Q: How does an antibody grip a surface where aromatic rings lie among arginines and acidic side chains? That is the problem at this largely helical site on acylphosphatase.

The target sequence is: MRLTALVSGHVQGVGYRLFVQRYARDLGLHGYAENLSDGKVEVIAEGDEDALNRLLHWLRRGPPHARVQAVDTQYSEETGLREFHIY

The starting antibody Fv is: VH: QVQLQQSGPRLVRPSQTLSLTCAISGDSVSGAFVFWSWIRQSPSRGLEWLGRTFYLDKWENDYAVSVKSRITVNPDTSRNQFTLQLNSVTPEDTALYYCARWAFYGEDDDEPPKMYWGQGTLVTVSS VL: QSALTQPASVSGSPGQSITISCTGTSSNIGGSFNINWYQQHPDKAPKVLLYEVNKRPSGVSSRFSGSKSGNTASLTISGLQAEDQADYHCSSKPSSGKTVFGGGTKLTVL

A model of the two together, with the target as the first chain:
């Protein structure tokens, strides 16, 4: 299963992508986290549905210095991503 | 500064419940970004991760498949500790039991993840 | 039967380099960056030696290095010293927060 999440708020320059990478890896998920030019962070994660639901809770939490305002989500079929990268 | 102090019985009879406690100083059991784990070690099976508890909007648990039907790991926020309960023990559960703290984030965001271990409790399951 | 296979023992002389392997599958080693190494001296709890395949915590000597190729993770100890005589364990997280360990390797410094 594939989760596409768009994260809004004070989420760039606060270690958000590293936070996502560490928790996604803890959950055995593959994909990436990427800063967008409008200040949002895009997260693509593929793996087990229970793991994706847990990642969504971490995405809403964020690291200590982030302020997560919204997380917009869409589920789809996985495409076979490997590893978890930051862009 | 973070210290984990274990307590509990060293001898448990077969079919009973093994119960261990890990008291925490220098941190809160409900702290963000921290995982509280139980790990055991025996000569025949080496290190074996049993399970963890952590807080993420609610208390969460993960358990090893091998013990999932018998294990419970619980926080106790009032005493700042967490516990292991392992039901229906057999002599194969004889091991040195450790509690451990794993965190991806320390006091400084620049520091690498840290892991702290309790002192270990040798539990014998025997008649 | 550990999920991850390590040699039971390895030996080396002071000053030499040695490598300890940790072999699994594509799901627990090949596709994972949650690979840790632990050093355990007798009668002591293990301690983290390496995390995330090849990263060293503060206070761990640069003589310790890690790598991964295919389904095998490796710990390399260069400039072997007597104090390196210990048990070494690898671990990974193949699914949702669940850790698996290797069987452990006893390193003897001759």
């Amino acid at each position: 299963m594939r989760l596409t999440a768009l994260v809004s708020g004070h989420v760039q320059g606060v270690g958000y992508r590293l936070f996502v990478q560490r928790y996604a890896r803890d959950l055995g998920l593959h994909g990436y986290a990427e800063n967008l030019s409008d200040g949002k962070v895009e997260v693509i994660a593929e793996g087990d549905e229970d793991a994706l639901n847990r990642l969504l809770h971490w995405l809403r939490r964020g690291p200590p210095h982030a302020r997560v305002q919204a997380v917009d989500t869409q589920y789809s079929e996985e495409t076979g991503l490997r590893e978890f990268h930051i862009y | 500064q973070v210290q984990l102090q274990q307590s509990g019985p060293r001898l448990v009879r077969p079919s009973q419940t093994l119960s261990l406690t890990c008291a925490i100083s220098g941190d809160s059991v409900s702290g963000a970004f921290v995982f509280w784990s139980w790990i055991r070690q025996s000569p025949s099976r080496g290190l074996e991760w049993l399970g963890r508890t952590f807080y993420l909007d609610k208390w969460e648990n993960d358990y090893a498949v091998s013990v999932k039907s018998r294990i419970t790991v619980n926080p106790d926020t009032s005493r700042n500790q967490f516990t292991l309960q392992l039901n229906s023990v057999t002599p194969e559960d004889t091991a040195l039991y450790y509690c451990a703290r794993w965190a991806f984030y320390g006091e400084d965001d620049d520091e690498p993840p840290k892991m702290y271990w309790g002192q270990g409790t040798l539990v014998t399951v025997s008649s | 039967q550990s999920a991850l296979t390590q040699p039971a023992s390895v030996s080396g002389s002071p000053g030499q380099s040695i490598t300890i392997s940790c072999t699994g599958t594509s799901s627990n080693i090949g596709g994972s960056f949650n690979i840790n190494w632990y050093q355990q001296h007798p009668d002591k709890a293990p301690k983290v030696l390496l995390y995330e395949v090849n990263k060293r915590p503060s206070g761990v000597s640069s003589r310790f290095s890690g790598s991964k190729s295919g389904n095998t993770a490796s710990l390399t100890i260069s400039g072997l010293q007597a104090e390196d005589q210990a048990d070494y364990h690898c671990s990974s997280k193949p699914s949702s927060g669940k850790t698996v360990f290797g069987g452990g390797t006893k390193l003897t410094v001759l």

A: It has to cover the rings while accommodating the charges. Every structure and binding effect described here is predicted by computation, not measured. HC and LC mark the antibody's heavy and light chains, residues without either label belong to the target, and numbering is sequential along each chain.

Q: What happens with tyrosine in place of HC Phe54, in CDR-H2?

A: Computed binding goes up. The ring still rests against Trp58, and the residue now also hydrogen-bonds to Arg54. The added hydroxyl plausibly suits this boundary between aromatic and charged surface. This candidate becomes the best design so far.

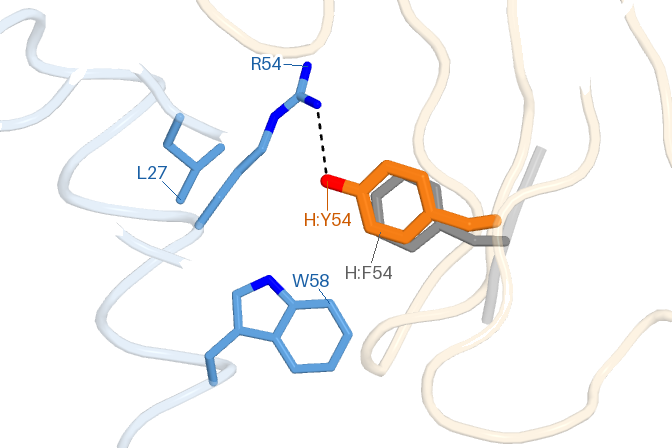
Tyrosine in place of HC Phe54 near Leu27, Arg54 and Trp58, with the old side chain gray, the new one orange and target residues blue. In every panel, a dashed line is a polar contact in that particular model; the description keeps to bonds found in a majority of the models.

Q: Building on that, what about aspartate in place of LC Phe33, in CDR-L1?

A: The calculation disfavors it. Both side chains contact Arg25 and Glu83, and aspartate adds a salt bridge to Arg25 and a hydrogen bond to the Phe84 backbone. It also puts negative charge beside Glu83, which, with the loss of the ring, may outweigh those gains in this setting. The mutation is set aside.

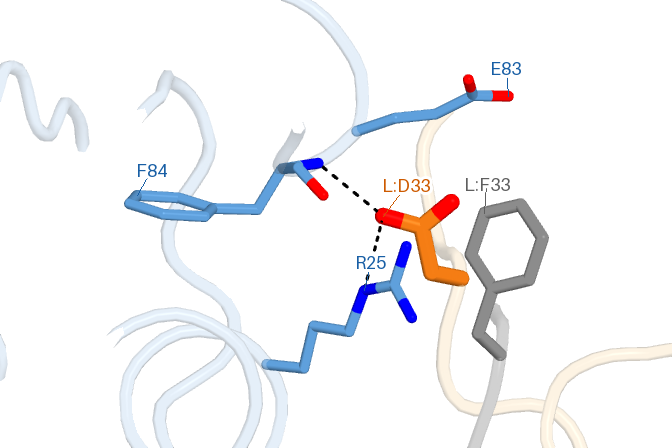
Aspartate in place of LC Phe33, with Arg25, Glu83 and Phe84.

Q: And glutamine in place of HC Leu56, in CDR-H2?

A: It underperforms the best design so far in silico. Glutamine keeps leucine's contacts with His57 and Trp58 and hydrogen-bonds to the Arg54 backbone, but HC Phe35 loses Trp58 and HC Asp57 loses its hydrogen bond to His57. A nonpolar side chain may fit these rings better, and leucine stays.

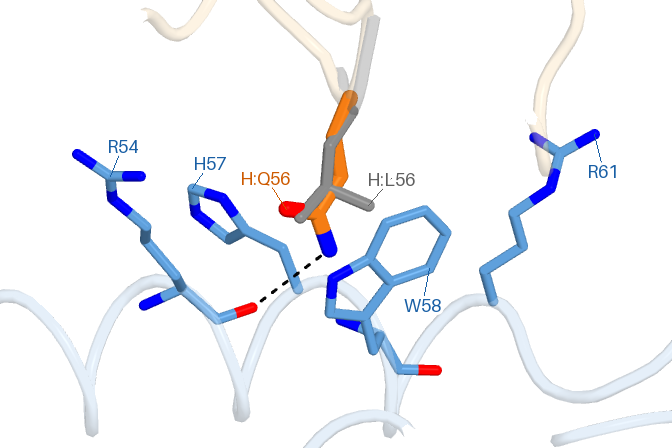
Glutamine in place of HC Leu56, with Arg54, His57, Trp58 and Arg61.

Q: Suppose CDR-H2 carries aspartate in place of HC Leu56 and phenylalanine in place of HC Glu60?

A: Computed binding goes down sharply, and the pair is dropped. Aspartate gains a salt bridge to Arg61 but leaves His57, while phenylalanine lies against Arg54 without glutamate's salt bridge. Putting a charge against Trp58 could be costly, though this candidate cannot separate the two mutations.

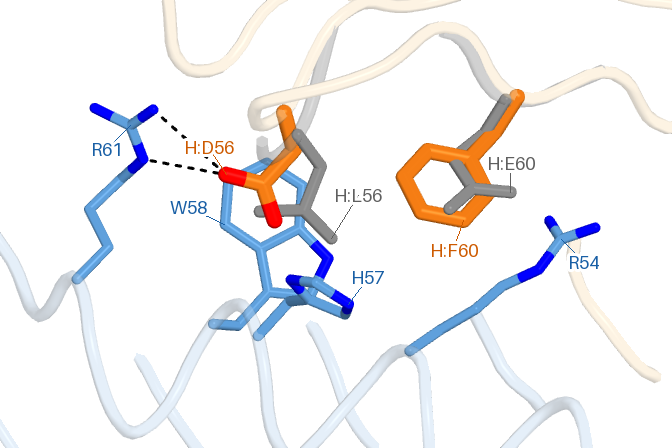
Aspartate in place of HC Leu56 and phenylalanine in place of HC Glu60, with Arg54, His57, Trp58 and Arg61.

Q: What about glutamine in place of HC Arg52, in CDR-H2, with histidine in place of HC Tyr105, in CDR-H3?

A: This candidate is strongly disfavored by the calculation. In the best design so far, the arginine forms a salt bridge with Asp26 and the tyrosine covers Phe19 and Tyr23. The variant cannot be placed reliably on the target, so blaming the loss of either interaction is only an inference.

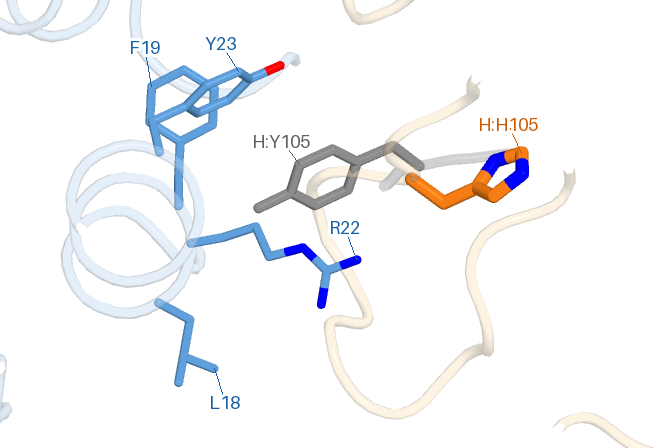
Histidine in place of HC Tyr105, with Leu18, Phe19, Arg22 and Tyr23.

Q: How do glutamine in place of framework residue LC Tyr51 and asparagine in place of LC Lys93, in CDR-L3, fare?

A: Computed binding falls, so neither is kept. The tyrosine only grazes Arg22, and glutamine finds no lasting contact. Asparagine replaces lysine's packing and salt bridge at Asp26 with a hydrogen bond, perhaps a poorer match for that acid.

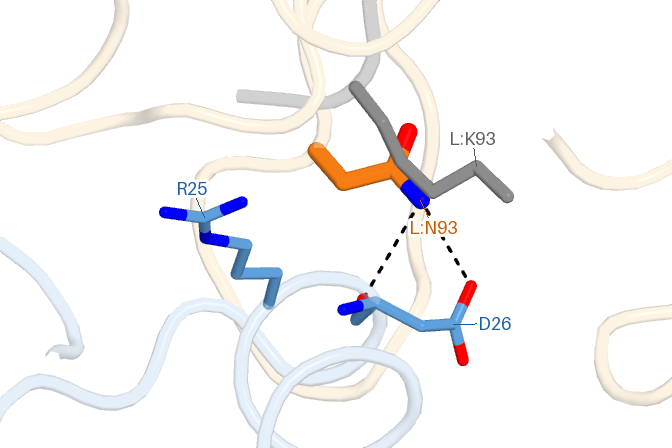
Asparagine in place of LC Lys93, with Arg25 and Asp26.

Q: What if proline in place of HC Phe104, in CDR-H3, accompanies aspartate in place of LC Phe33?

A: The calculation favors the pair, and both join the best design so far. Proline keeps phenylalanine's contacts with Arg22 and Tyr23, gives up Asp26, and hydrogen-bonds through its backbone to Arg22. Next door, HC Tyr105 now reaches Leu18 and Pro63. The aspartate makes the same contacts as when it underperforms alone, which suggests that proline, perhaps by shaping the loop, supplies the gain or lets the two cooperate.

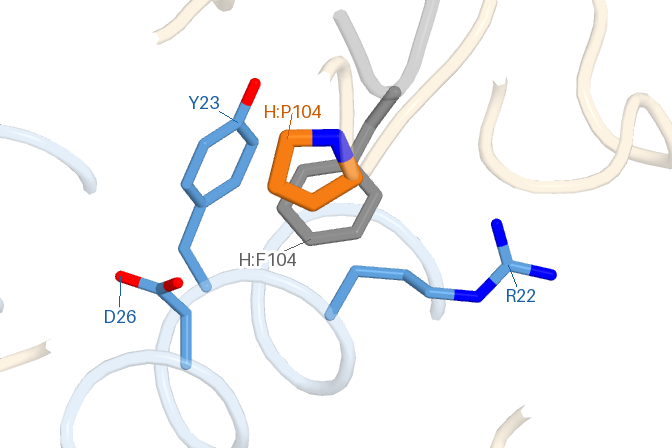
Proline in place of HC Phe104, with Arg22, Tyr23 and Asp26.

Q: In CDR-L1, what comes of lysine in place of LC Gly30 and glutamate in place of LC Asn34?

A: Computed binding is essentially unchanged, and neither is adopted. Glycine's backbone hydrogen bond to Arg82 gives way to a glancing contact, as do asparagine's packing against Arg25 and its bond to that residue's backbone. The contacts do not explain why these losses cost so little.

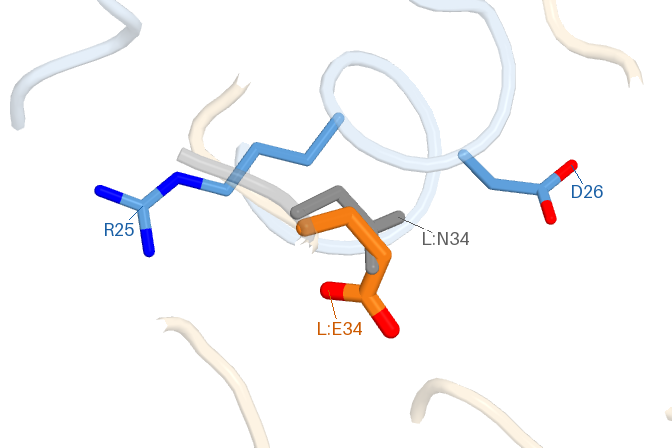
Glutamate in place of LC Asn34, with Arg25 and Asp26.

Q: And asparagine in place of HC Asp57, in CDR-H2, with serine in place of HC Tyr105?

A: That candidate underperforms in silico. Asparagine touches His57 without aspartate's hydrogen bond. Serine stays against Tyr23 and bonds to it through its own backbone, but loses tyrosine's contacts with Leu18, Phe19 and Pro63. Uncovering that nonpolar patch is a likely cost, although either mutation could contribute.

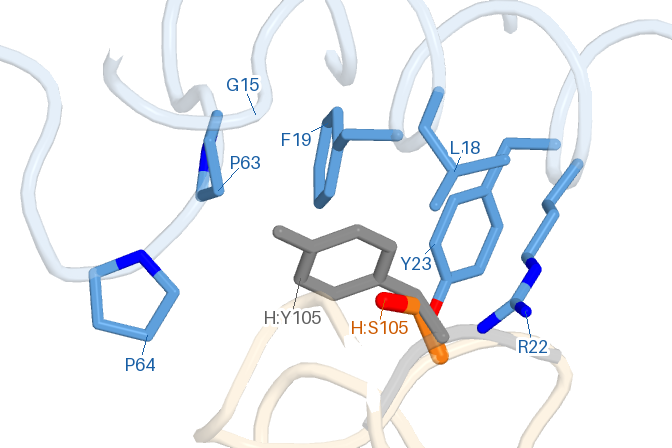
Serine in place of HC Tyr105, with Leu18, Phe19, Tyr23 and Pro63.

Q: What follows from glutamate in place of HC Phe35, in CDR-H1, plus lysine in place of LC Asn34?

A: Computed binding drops steeply. The original phenylalanine contacts Tyr23, Asp26 and Trp58, and the asparagine holds Arg25. No trustworthy bound arrangement emerges for the variant, but the earlier geometry suggests that each new charge would face a like one: glutamate near Asp26, lysine near Arg25.

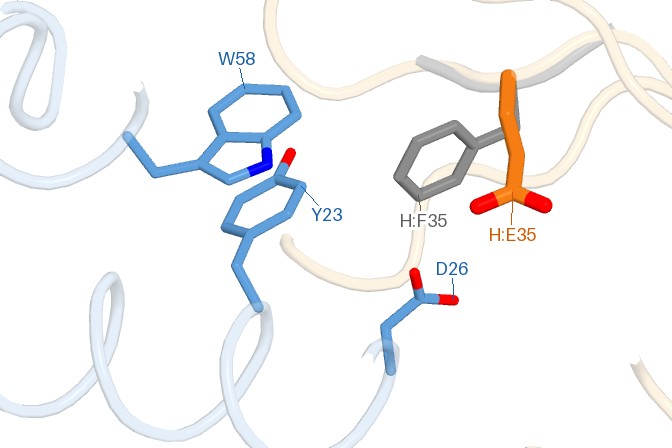
Glutamate in place of HC Phe35, superimposed on the earlier design's pose, with Tyr23, Asp26 and Trp58.

Q: How about phenylalanine in place of HC Glu60 with asparagine in place of LC Gly97, in CDR-L3?

A: Together they outperform the best design so far in silico, and both carry forward. By now the glutamate only brushes Arg54, so it has no salt bridge to lose, and phenylalanine lies against both Arg54 and His57. Asparagine loses glycine's backbone hydrogen bond with Asp26 and has no stable target contact, while LC Lys93 loses its salt bridge. The ring is the more apparent explanation, but neither mutation is assessed alone.

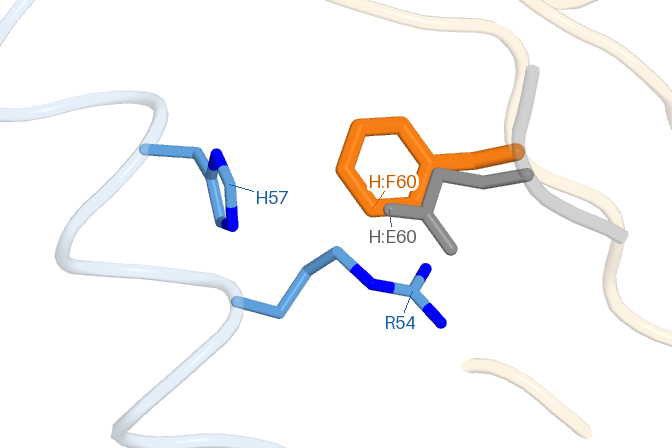
Phenylalanine in place of HC Glu60, with Arg54 and His57.

Q: What about valine in place of HC Gly106, in CDR-H3, and serine in place of LC Asp33?

A: Computed binding stays about level, so the best design so far stands. Neither glycine nor valine engages the target consistently, though HC Glu107 gains contacts with Pro64 and His65. Serine gives up the Arg25 salt bridge and the bond to Phe84, but replaces likely repulsion from Glu83 with a hydrogen bond. These effects may cancel.

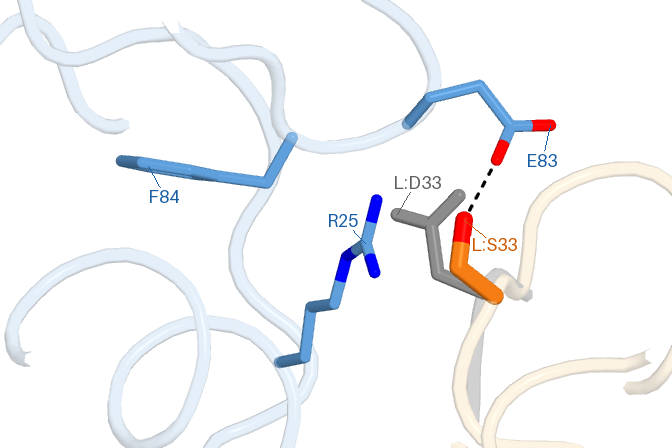
Serine in place of LC Asp33, with Arg25, Glu83 and Phe84.

Q: And glycine in place of HC Leu56 with phenylalanine in place of HC Tyr105?

A: The calculation heavily disfavors them. Phenylalanine preserves tyrosine's contacts with Leu18, Phe19, Tyr23 and Pro63. Glycine offers only a backbone hydrogen bond to Arg61, where leucine nestles against His57, Trp58 and Arg61. That lost packing seems the likelier cause, though the missing hydroxyl may matter too.

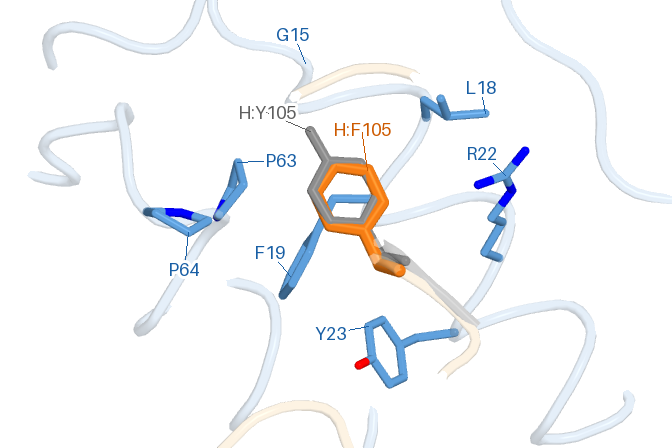
Phenylalanine in place of HC Tyr105, with Leu18, Phe19, Tyr23 and Pro63.

Q: What happens with serine in place of HC Tyr54 and methionine in place of HC Leu56?

A: There is a large fall in computed binding. Serine loses tyrosine's contact with Trp58 and its hydrogen bond to Arg54. Methionine retains His57 and Trp58 but not Arg61. Together they probably loosen the fit of CDR-H2 against this helix.

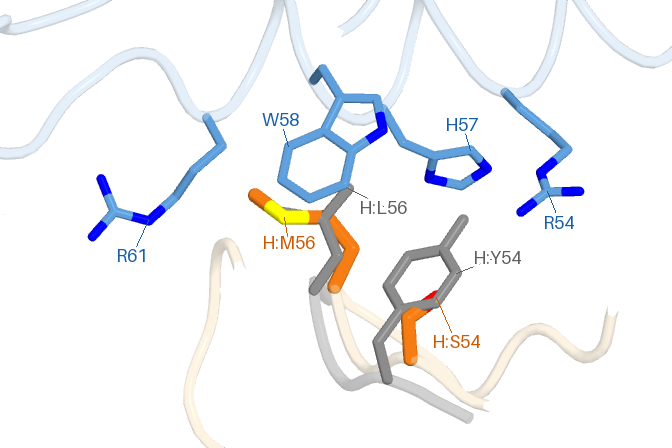
Serine in place of HC Tyr54 and methionine in place of HC Leu56, with Arg54, His57, Trp58 and Arg61.

Q: How does tyrosine in place of HC Leu56 fare alongside isoleucine in place of HC Glu107, in CDR-H3?

A: The candidate underperforms by a wide margin in silico. Tyrosine keeps Trp58 and Arg61 and hydrogen-bonds to the Gly62 backbone, but loses His57. Neither side chain at HC position 107 makes a persistent target contact. The ring may be a poor shape for leucine's niche, although an indirect effect of isoleucine remains possible.

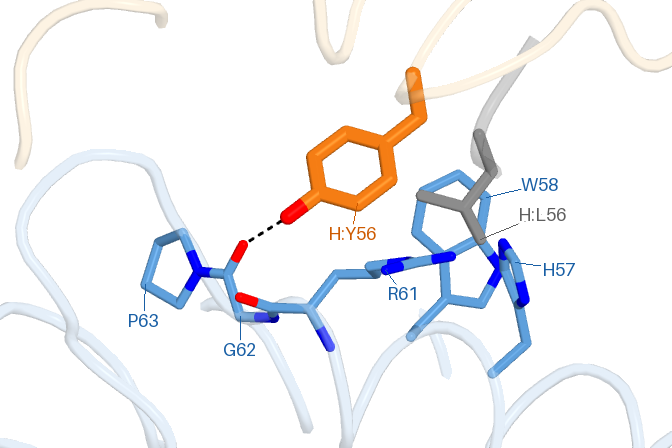
Tyrosine in place of HC Leu56, with His57, Trp58, Arg61 and Gly62.

Q: And aspartate in place of HC Leu56 with phenylalanine in place of HC Tyr105?

A: Computed binding goes far down. Phenylalanine again covers the same patch as tyrosine. Aspartate still touches His57 and Trp58 and trades packing against Arg61 for a salt bridge, while HC Asp57 also pairs with Arg61 and leaves His57. Charge pairing appears a poor substitute for leucine's nonpolar surface, though the mutations are not separated.

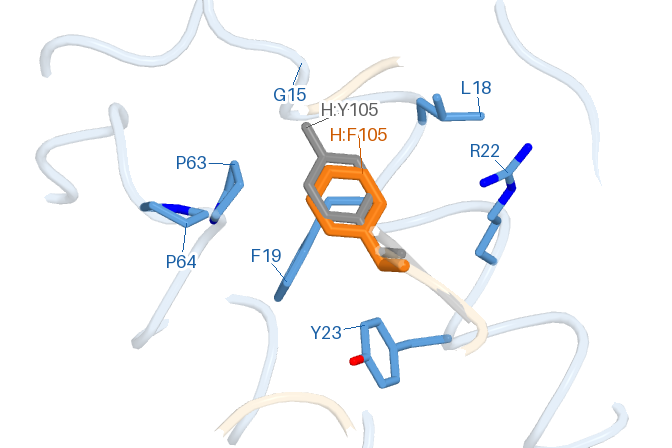
Phenylalanine in place of HC Tyr105, shown with Leu18, Phe19, Tyr23 and Pro63.

Q: Which design ranks highest overall?

A: The one combining HC Tyr54, HC Phe60, HC Pro104, LC Asp33 and LC Asn97. Its computed binding is far above that of the start, and its interface is predicted with confidence.

Its sequence is: VH: QVQLQQSGPRLVRPSQTLSLTCAISGDSVSGAFVFWSWIRQSPSRGLEWLGRTYYLDKWFNDYAVSVKSRITVNPDTSRNQFTLQLNSVTPEDTALYYCARWAPYGEDDDEPPKMYWGQGTLVTVSS VL: QSALTQPASVSGSPGQSITISCTGTSSNIGGSDNINWYQQHPDKAPKVLLYEVNKRPSGVSSRFSGSKSGNTASLTISGLQAEDQADYHCSSKPSSNKTVFGGGTKLTVL

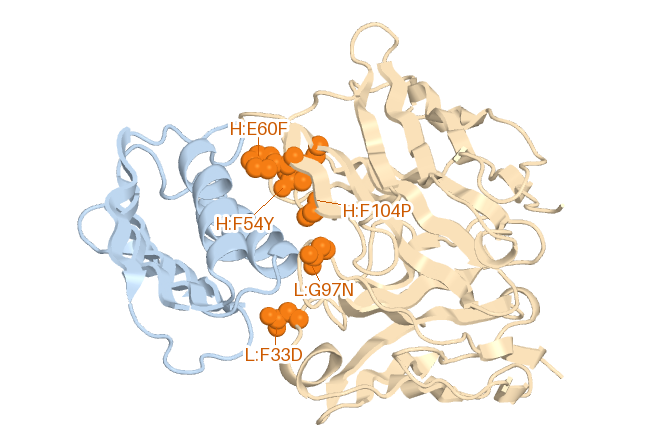
The whole final complex, with the target pale blue, the binder pale orange and side chains that differ from the start as orange spheres.

Q: So what does this target want from a binder?

A: The predictions favor well-fitted nonpolar side chains along the helix bearing Arg54, His57, Trp58 and Arg61. That means a ring with a hydroxyl at HC position 54, leucine at HC 56 and probably a ring at HC 60. Around Phe19 and Tyr23, they favor proline at HC 104 and keeping the aromatics HC Phe35 and HC Tyr105, although that evidence comes from paired mutations.

Among the polar contacts, the favored design pairs HC Arg52 with Asp26 and keeps LC Lys93 beside it, while CDR-L1 seems more tolerant of change. The predictions argue against shrinking the central aromatics, adding a charge at HC 35 or replacing HC Leu56, since every candidate lacking that leucine underperforms. A new hydrogen bond or salt bridge is not expected to help reliably when it costs good packing.